The target is a MurR/RpiR family transcriptional regulator from Azospirillum, possibly a single domain of it.

Target sequence: MRNNLSAESVDRAADLLAGARRIEFYGSGNSGTVAQDIQRRFFRLGIPTVAYSDAHVYFVSALSLAPGDAVVAVSSSGGTRDMLEAVQNALSSGAAVVAITRSGSPLAQLATVSLLADVAEDFDIHSPMTSRISHLVLGDILSIAVALRKGDALRERLERHKQALSRHPREQ

Starting nanobody, numbered sequentially along the chain: EVQLVESGGGLVQAGGSLRLSCVASGITDDDYMMAWYRQPPGNERDWVATIKNELTLYADSVKGRFTVSRDNAKNTLYLQMNSLEPEDTATYYCWDFYRQIWGQGTLVTVSS

Folding the sequences together gives this model.
Amino acid sequence: MRNNLSAESVDRAADLLAGARRIEFYGSGNSGTVAQDIQRRFFRLGIPTVAYSDAHVYFVSALSLAPGDAVVAVSSSGGTRDMLEAVQNALSSGAAVVAITRSGSPLAQLATVSLLADVAEDFDIHSPMTSRISHLVLGDILSIAVALRKGDALRERLERHKQALSRHPREQ
Amino acid sequence: EVQLVESGGGLVQAGGSLRLSCVASGITDDDYMMAWYRQPPGNERDWVATIKNELTLYADSVKGRFTVSRDNAKNTLYLQMNSLEPEDTATYYCWDFYRQIWGQGTLVTVSS
Repeated sequence: MRNNLSAESVDRAADLLAGARRIEFYGSGNSGTVAQDIQRRFFRLGIPTVAYSDAHVYFVSALSLAPGDAVVAVSSSGGTRDMLEAVQNALSSGAAVVAITRSGSPLAQLATVSLLADVAEDFDIHSPMTSRISHLVLGDILSIAVALRKGDALRERLERHKQALSRHPREQ
Repeated sequence: EVQLVESGGGLVQAGGSLRLSCVASGITDDDYMMAWYRQPPGNERDWVATIKNELTLYADSVKGRFTVSRDNAKNTLYLQMNSLEPEDTATYYCWDFYRQIWGQGTLVTVSS
């Protein structure tokens, strides 16, 4: 996986998803299968999630989102009309959009944050296997980064409680 | 800590203009994605416009009349509202997509 992935983009995406009230995962065809697989990695993180692989469904679902919600949009080309329209609906509803797509695509430019995976030129860039593997790796990285934030937030909360109690001892 | 503070609301007659400002304190990044929403009295909050760097998106009801822009040096988001109509009466809020925070809102009242 050659590329344009940056630690900053992963950090921003993980921040958005870790704080989300609800995460919806969109993709069609092979990207729909990837979206579903990535969504399954989020089951244990305490955030409501769903994956939609039918564009008619995720187009409509995006209209019902609200600020505080998030979308993960998976698209190898990043240029399909159905995906771009669903993402615009999500953005107009106030949801943040994390894209997993190729650099320079319309989806990468439109999304709130993009995780970019470009397939090497010596492979067919439309190969379902190569794009799928790259996107699944990004999904794993993202799910781990979100999991770490959930653990850090709990740990920080417990430390604040400990510090507050030690500053104001009630018994001697 | 990041805070968003809107200003520039007020009473204006139909056909008039206002410019709303949203000042973002504690933000130093050149990269941003922000939006304006409005809540008419007794109604739900409606999307108005979104800006990400050079990309702008507008609700159909305001397209051609409203312009969203940002001054990066001042960390300020603007909404220029022209040809105002009574239906534009609402509390206007700014929203930061990266930080997931709202401003407190500024009331715009458009009289007949």

The target site combines helical residues, including Arg12, Leu16, Leu91 and Leu110, with loop and strand segments at Pro67–Gly68, Gly94–Ala96 and Ala111–Val113. All structures and binding effects described here are computed, not measured. Each round changes the template, meaning the best nanobody so far.

Round 1, D31K+F97M+Y98F+Q100D, is predicted to weaken binding greatly, and yields no reliable complex. In the template, Asp31 forms a salt bridge with target Arg12, while CDR3 residues Phe97, Tyr98 and Gln100 contact target Leu91, Thr112 and Leu16, respectively. Lysine at 31 may turn attraction into repulsion, though no change is isolated.

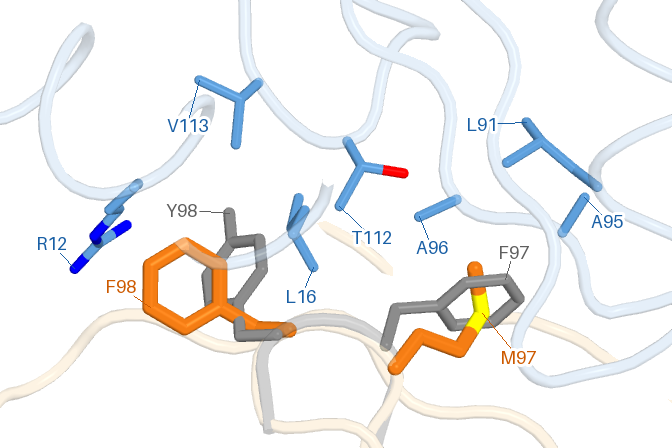
F97M+Y98F overlaid on the template pose near target Arg12, Leu91 and Thr112, with old side chains gray, new ones orange and target residues blue. Only one of the repeated predictions is pictured each time, with dashes for its possible hydrogen bonds; only those that persist from model to model count as bonds in the text.

In round 2, K52R+L55I+F97Y+Y98F increases predicted affinity and becomes the template. Tyr97 keeps the phenylalanine's contacts with target Leu91, Gly94 and Ala95 and adds a hydrogen bond to the Leu91 backbone, a plausible gain from its hydroxyl. Phe98 loses the bond to the target Thr112 backbone but reaches Val113. In CDR2, Arg52 bonds to the target backbone at Ala111 and Thr112 instead of Gln109 and Ala111, and Ile55 touches Gln109 as well as Leu110.

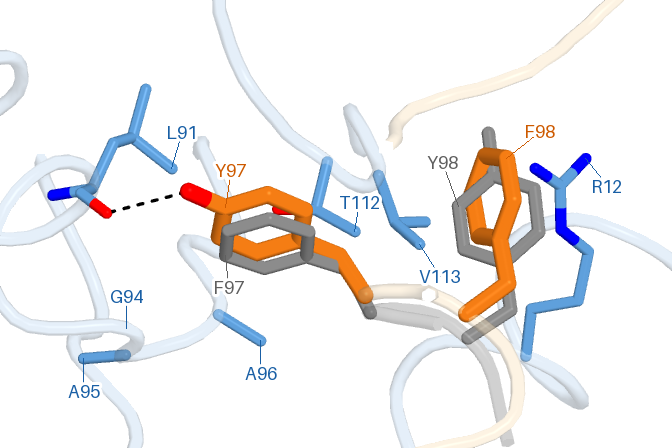
F97Y+Y98F beside target Arg12, Leu91, Gly94 and Val113.

Round 3, F98Y+Q100R, is expected to enhance affinity and is carried forward. The restored Tyr98 leaves target Thr112 and Val113 to lie along Arg12, Asp15 and Leu16, hydrogen-bonding to Asp15. Arg100 bonds to the target Leu16 backbone and rests against Gly19 and Gly68, whereas glutamine bonded to Gly68. Tyr97 also gains target Ala96. Both new side chains combine reach with a hydrogen-bond donor, which probably suits this helix.

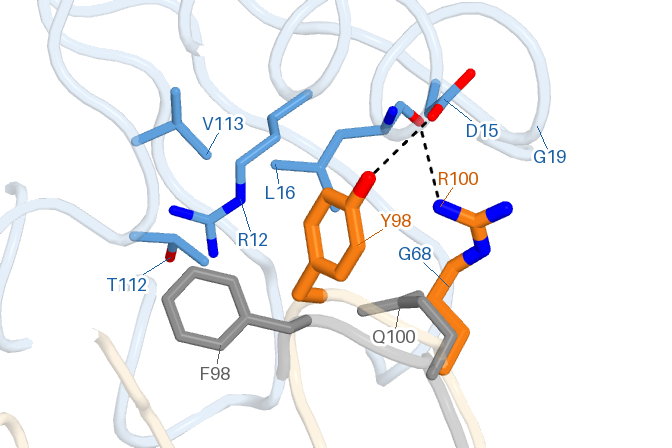
F98Y+Q100R with target Arg12, Asp15, Leu16 and Gly19.

Predicted affinity decreases in round 4, with Y32F+R52K+I55L+R100P. Phe32 gains a contact with target Arg12 and Lys52 still bonds to the target backbone, but Leu55 loses Gln109. Pro100, short and unable to donate a hydrogen bond, loses all the arginine's contacts and is a likely cause.

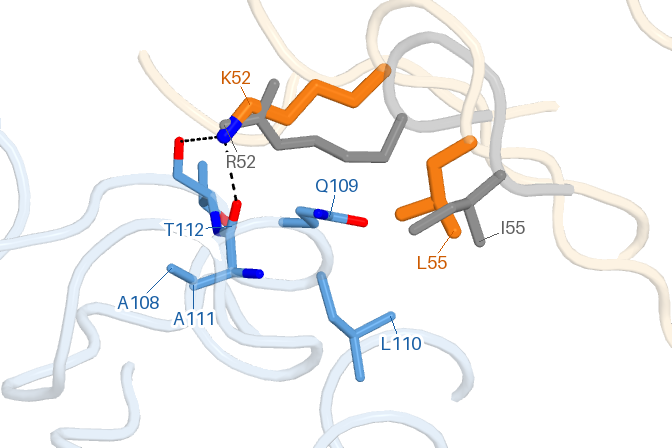
R52K+I55L beside target Gln109, Leu110, Ala111 and Thr112.

Round 5, L57Y+R100G, is predicted to be strongly deleterious, with no dependable binding mode. Glycine removes the side chain that reached target Leu16, and tyrosine may be too bulky where CDR2 residue Leu57 met target Gln88.

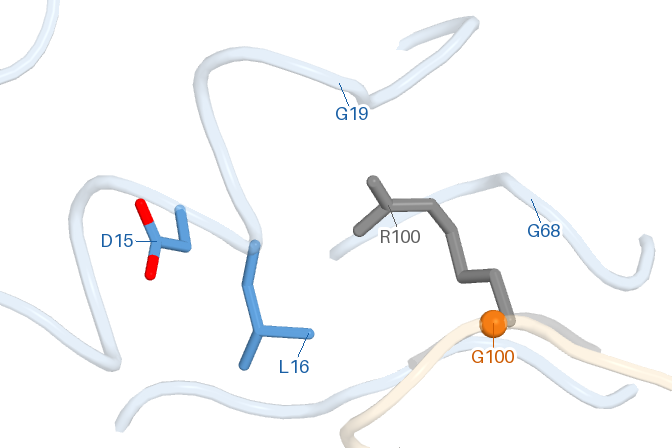
R100G placed on the template pose near target Leu16, Gly19 and Gly68.

R52K+N53E, in round 6, is predicted to be neutral, so the template stays. Lys52 bonds to the target backbone at Gln109 and Ala111, and Leu57 replaces Ile55 against target Leu110. Position 53 makes no lasting contact before or after. Either long, basic side chain appears to serve at 52.

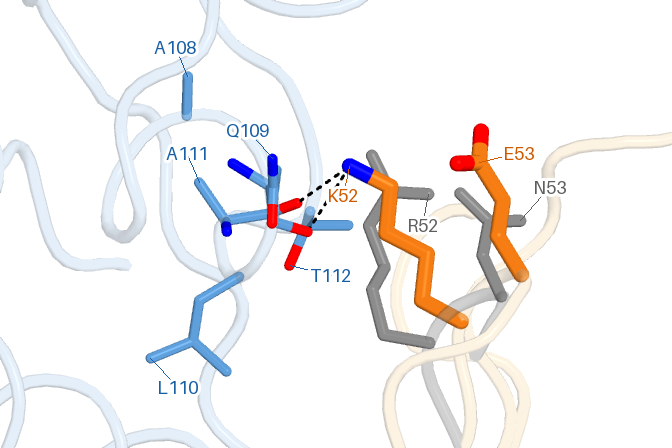
R52K+N53E near target Gln109, Leu110 and Ala111.

Round 7, D31Y+R52G+Y98R+R100S, is far inferior by the score and cannot be placed reliably. It replaces the side chains engaging target Arg12, Ala111, Asp15 and Leu16 all at once, and Arg98 may also repel target Arg12.

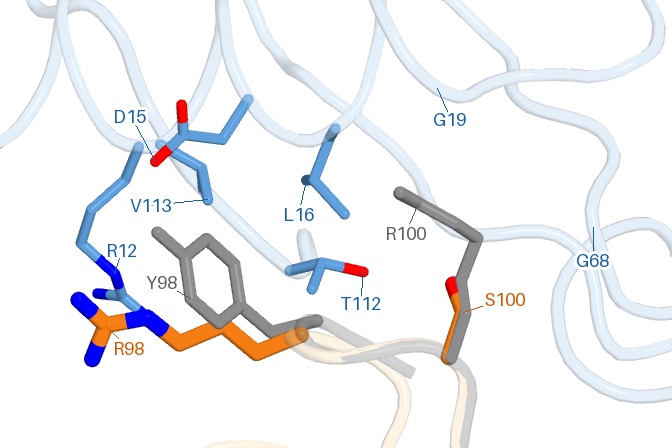
Y98R+R100S superposed on the template pose by target Arg12, Asp15 and Leu16.

In round 8, D31Y+R52L is expected to reduce affinity sharply. Tyr31 still touches target Arg12 but cannot form the salt bridge. Leu52 contacts target Leu91 and Leu110 without the bond to Ala111, and binder Met33 loses Leu91. Nonpolar contact seems a poor substitute for this pair of polar interactions.

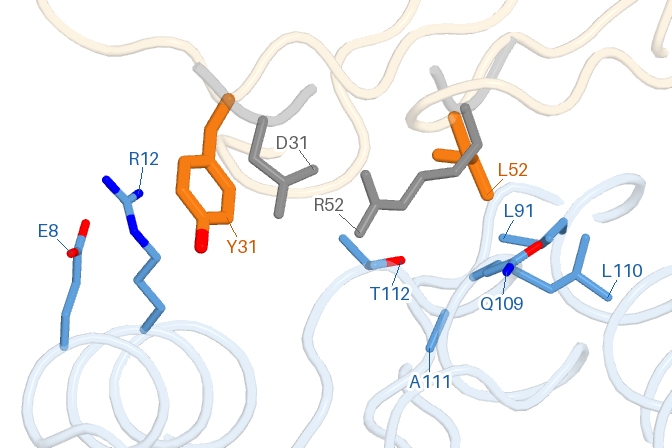
R52L+D31Y with target Arg12, Leu91, Leu110 and Ala111.

Round 9, I55R+Y98L, brings a large decrease in predicted affinity. Arg55 hydrogen-bonds to target Gln109 but gives up Leu110. Leu98 touches only target Thr112, abandoning Arg12, Asp15 and Leu16, and Tyr97 loses target Ala96. Leucine probably lacks both the reach and the hydroxyl to hold the helix.

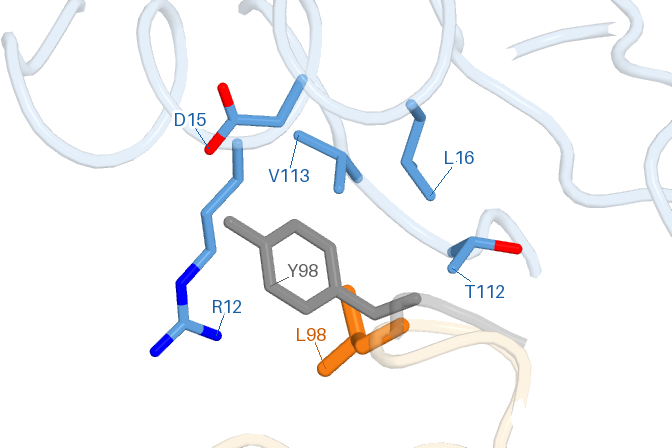
Y98L near target Arg12, Asp15, Leu16 and Thr112.

D31Y+L57F+Y98A+R100K, in round 10, is predicted to weaken binding severely and gives no trustworthy complex. Lys100 preserves the charge, but the side chains pairing with target Arg12 and Asp15 are gone, and a ring replaces the leucine that faced target Gln88.

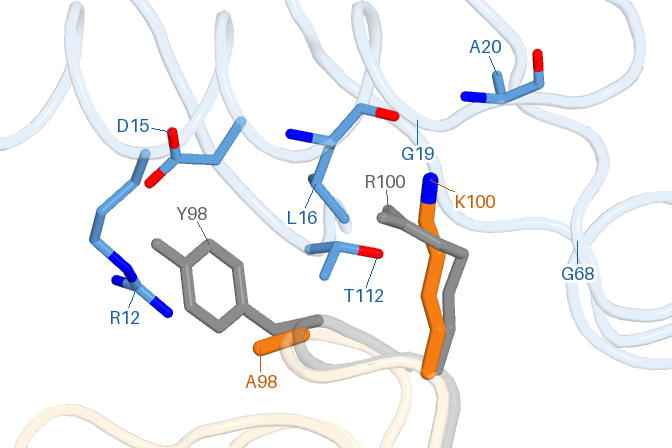
Y98A+R100K overlaid on the template pose near target Arg12, Asp15, Leu16 and Gly19.

Round 11, L57F+Y97I, is predicted to be highly deleterious, again without a secure placement. Isoleucine cannot reproduce the flat ring or hydroxyl that Tyr97 presented to target Leu91 and Gly94–Ala96. Crowding by Phe57 could also contribute.

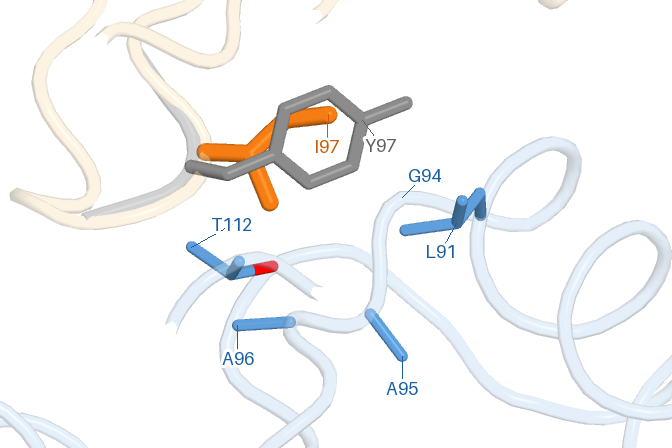
Y97I placed on the template pose beside target Leu91, Gly94, Ala95 and Ala96.

With I55P+Y97Q+Y98I+R100S, round 12 is expected to reduce affinity greatly. No reliable complex emerges, so new contacts are unknown. Three CDR3 side chains that spanned the target from Asp15 to Ala96 are replaced, and proline may distort CDR2.

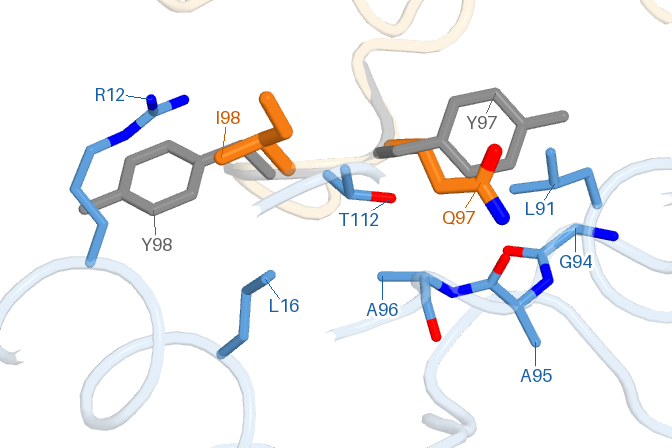
Y97Q+Y98I superposed on the template pose near target Arg12, Leu16 and Leu91.

In round 13, I55S+L57F+Y97V+Y98H lowers predicted affinity steeply and leaves the binding mode uncertain. Ser55 and Val97 offer less surface to target Leu110 and Leu91, His98 may fall short of target Asp15, and position 57 again carries a ring.

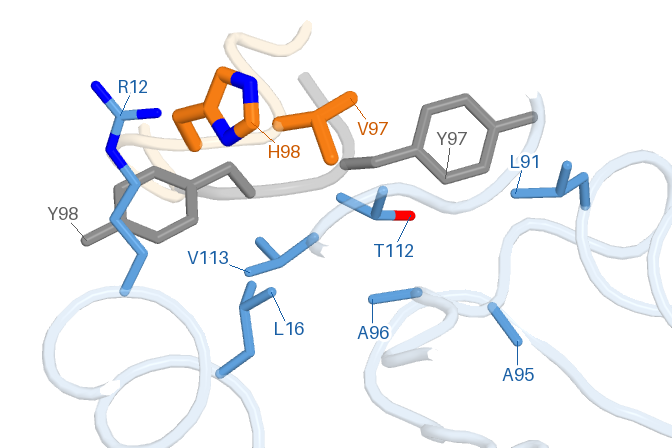
Y97V+Y98H with target Arg12, Leu16, Leu91 and Thr112.

Round 14, Y98K+R100Y, is inferior by the score. Tyr100 retains the bond to the target Leu16 backbone and contacts Leu16, Gly19, Ala20 and Gly68, so arginine is not unique in filling this spot. Lys98 touches target Thr112, loses Asp15 and brings its positive charge close to Arg12, making it the likelier liability.

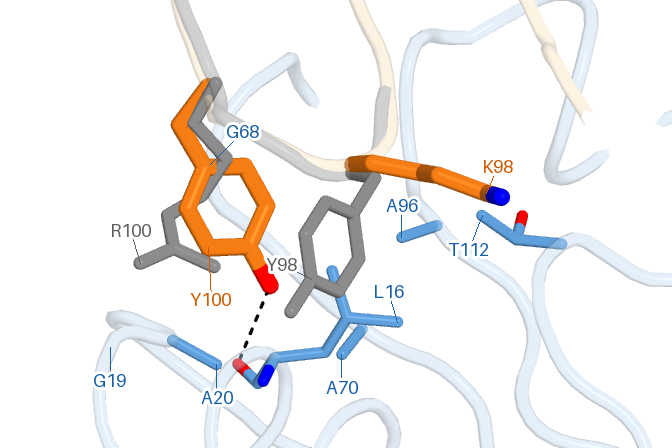
Y98K+R100Y beside target Leu16, Gly19, Ala20 and Thr112.

Round 15, Y32P+M34Y+R52K+R99N, is predicted to strengthen binding and becomes the template. Lys52 bonds to the target backbone at Ala111 and Thr112, while Ile55 loses target Leu110. Binder positions 32, 34 and 99 make no persistent contact before or after. The contacts do not explain the gain; altered loop shape is one possibility.

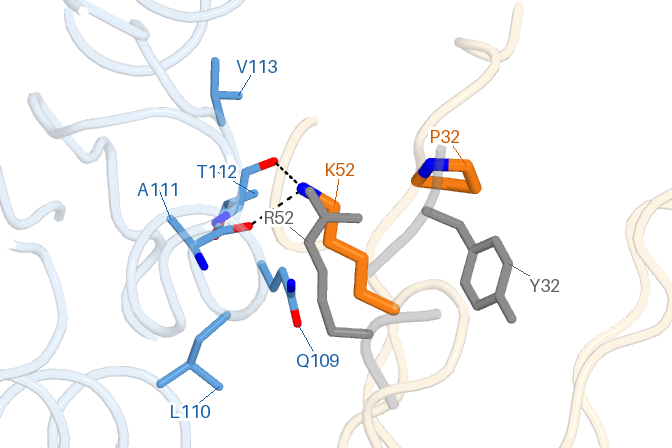
R52K+Y32P near target Gln109, Leu110, Ala111 and Thr112.

Round 16, W95Y+Y97R+Y98F+R100F, is predicted to be strongly deleterious and is not modelled with confidence. Binder Trp95 had contacted target Pro67 and bonded to the Gly94 backbone. It is replaced along with the tyrosine against target Leu91, and the phenylalanine side chains cannot donate bonds to target Asp15 or Leu16.

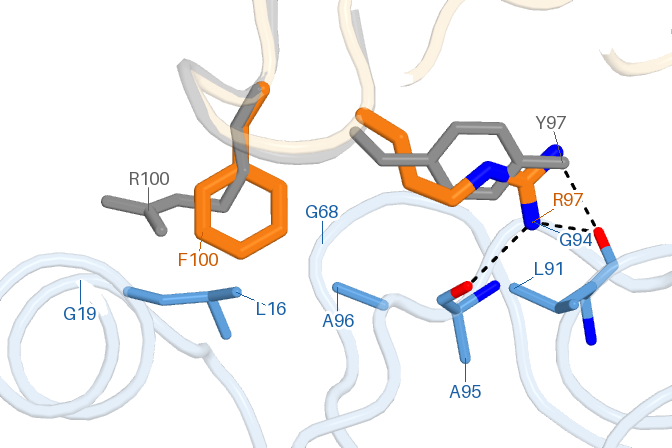
Y97R+R100F overlaid on the template pose near target Leu16, Gly19, Leu91 and Ala96.

The best design overall comes from round 15. It differs from the start by Y32P+M34Y+L55I+F97Y+R99N+Q100R, with much higher predicted affinity and a confidently modelled interface.

Final sequence: EVQLVESGGGLVQAGGSLRLSCVASGITDDDPMYAWYRQPPGNERDWVATIKNEITLYADSVKGRFTVSRDNAKNTLYLQMNSLEPEDTATYYCWDYYNRIWGQGTLVTVSS

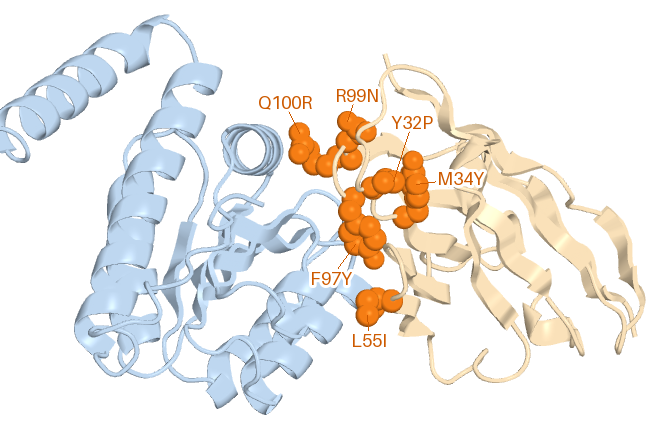
The final complex, with the target pale blue, the binder pale orange and side chains that differ from the start as orange spheres.

The predictions favor a binder that pairs broad side-chain contact with hydrogen bonds to the target's exposed backbone, although no round tests a change alone. In CDR3, they favor tyrosine at 97 against target Leu91 and Gly94–Ala96, tyrosine at 98 for target Asp15, and a long donor such as arginine at 100 for target Leu16. In CDR2, they favor lysine or arginine at 52 for the target Ala111 backbone, with aliphatic residues at 55 and 57 against target Gln88, Gln109 and Leu110.

Aspartates are retained near target Arg12: in the final model Asp29 forms the salt bridge and Asp31 makes a backbone hydrogen bond. The binder's Met33, Tyr37, Trp47, Trp95 and Trp102 complete the interface around target Pro67, Leu91, Ser92, Gly94 and Thr112. The predictions disfavor combinations that replace Asp31, put positive charge at 98, remove the ring at 97 or 98, add a ring at 57, or leave a short side chain at 100.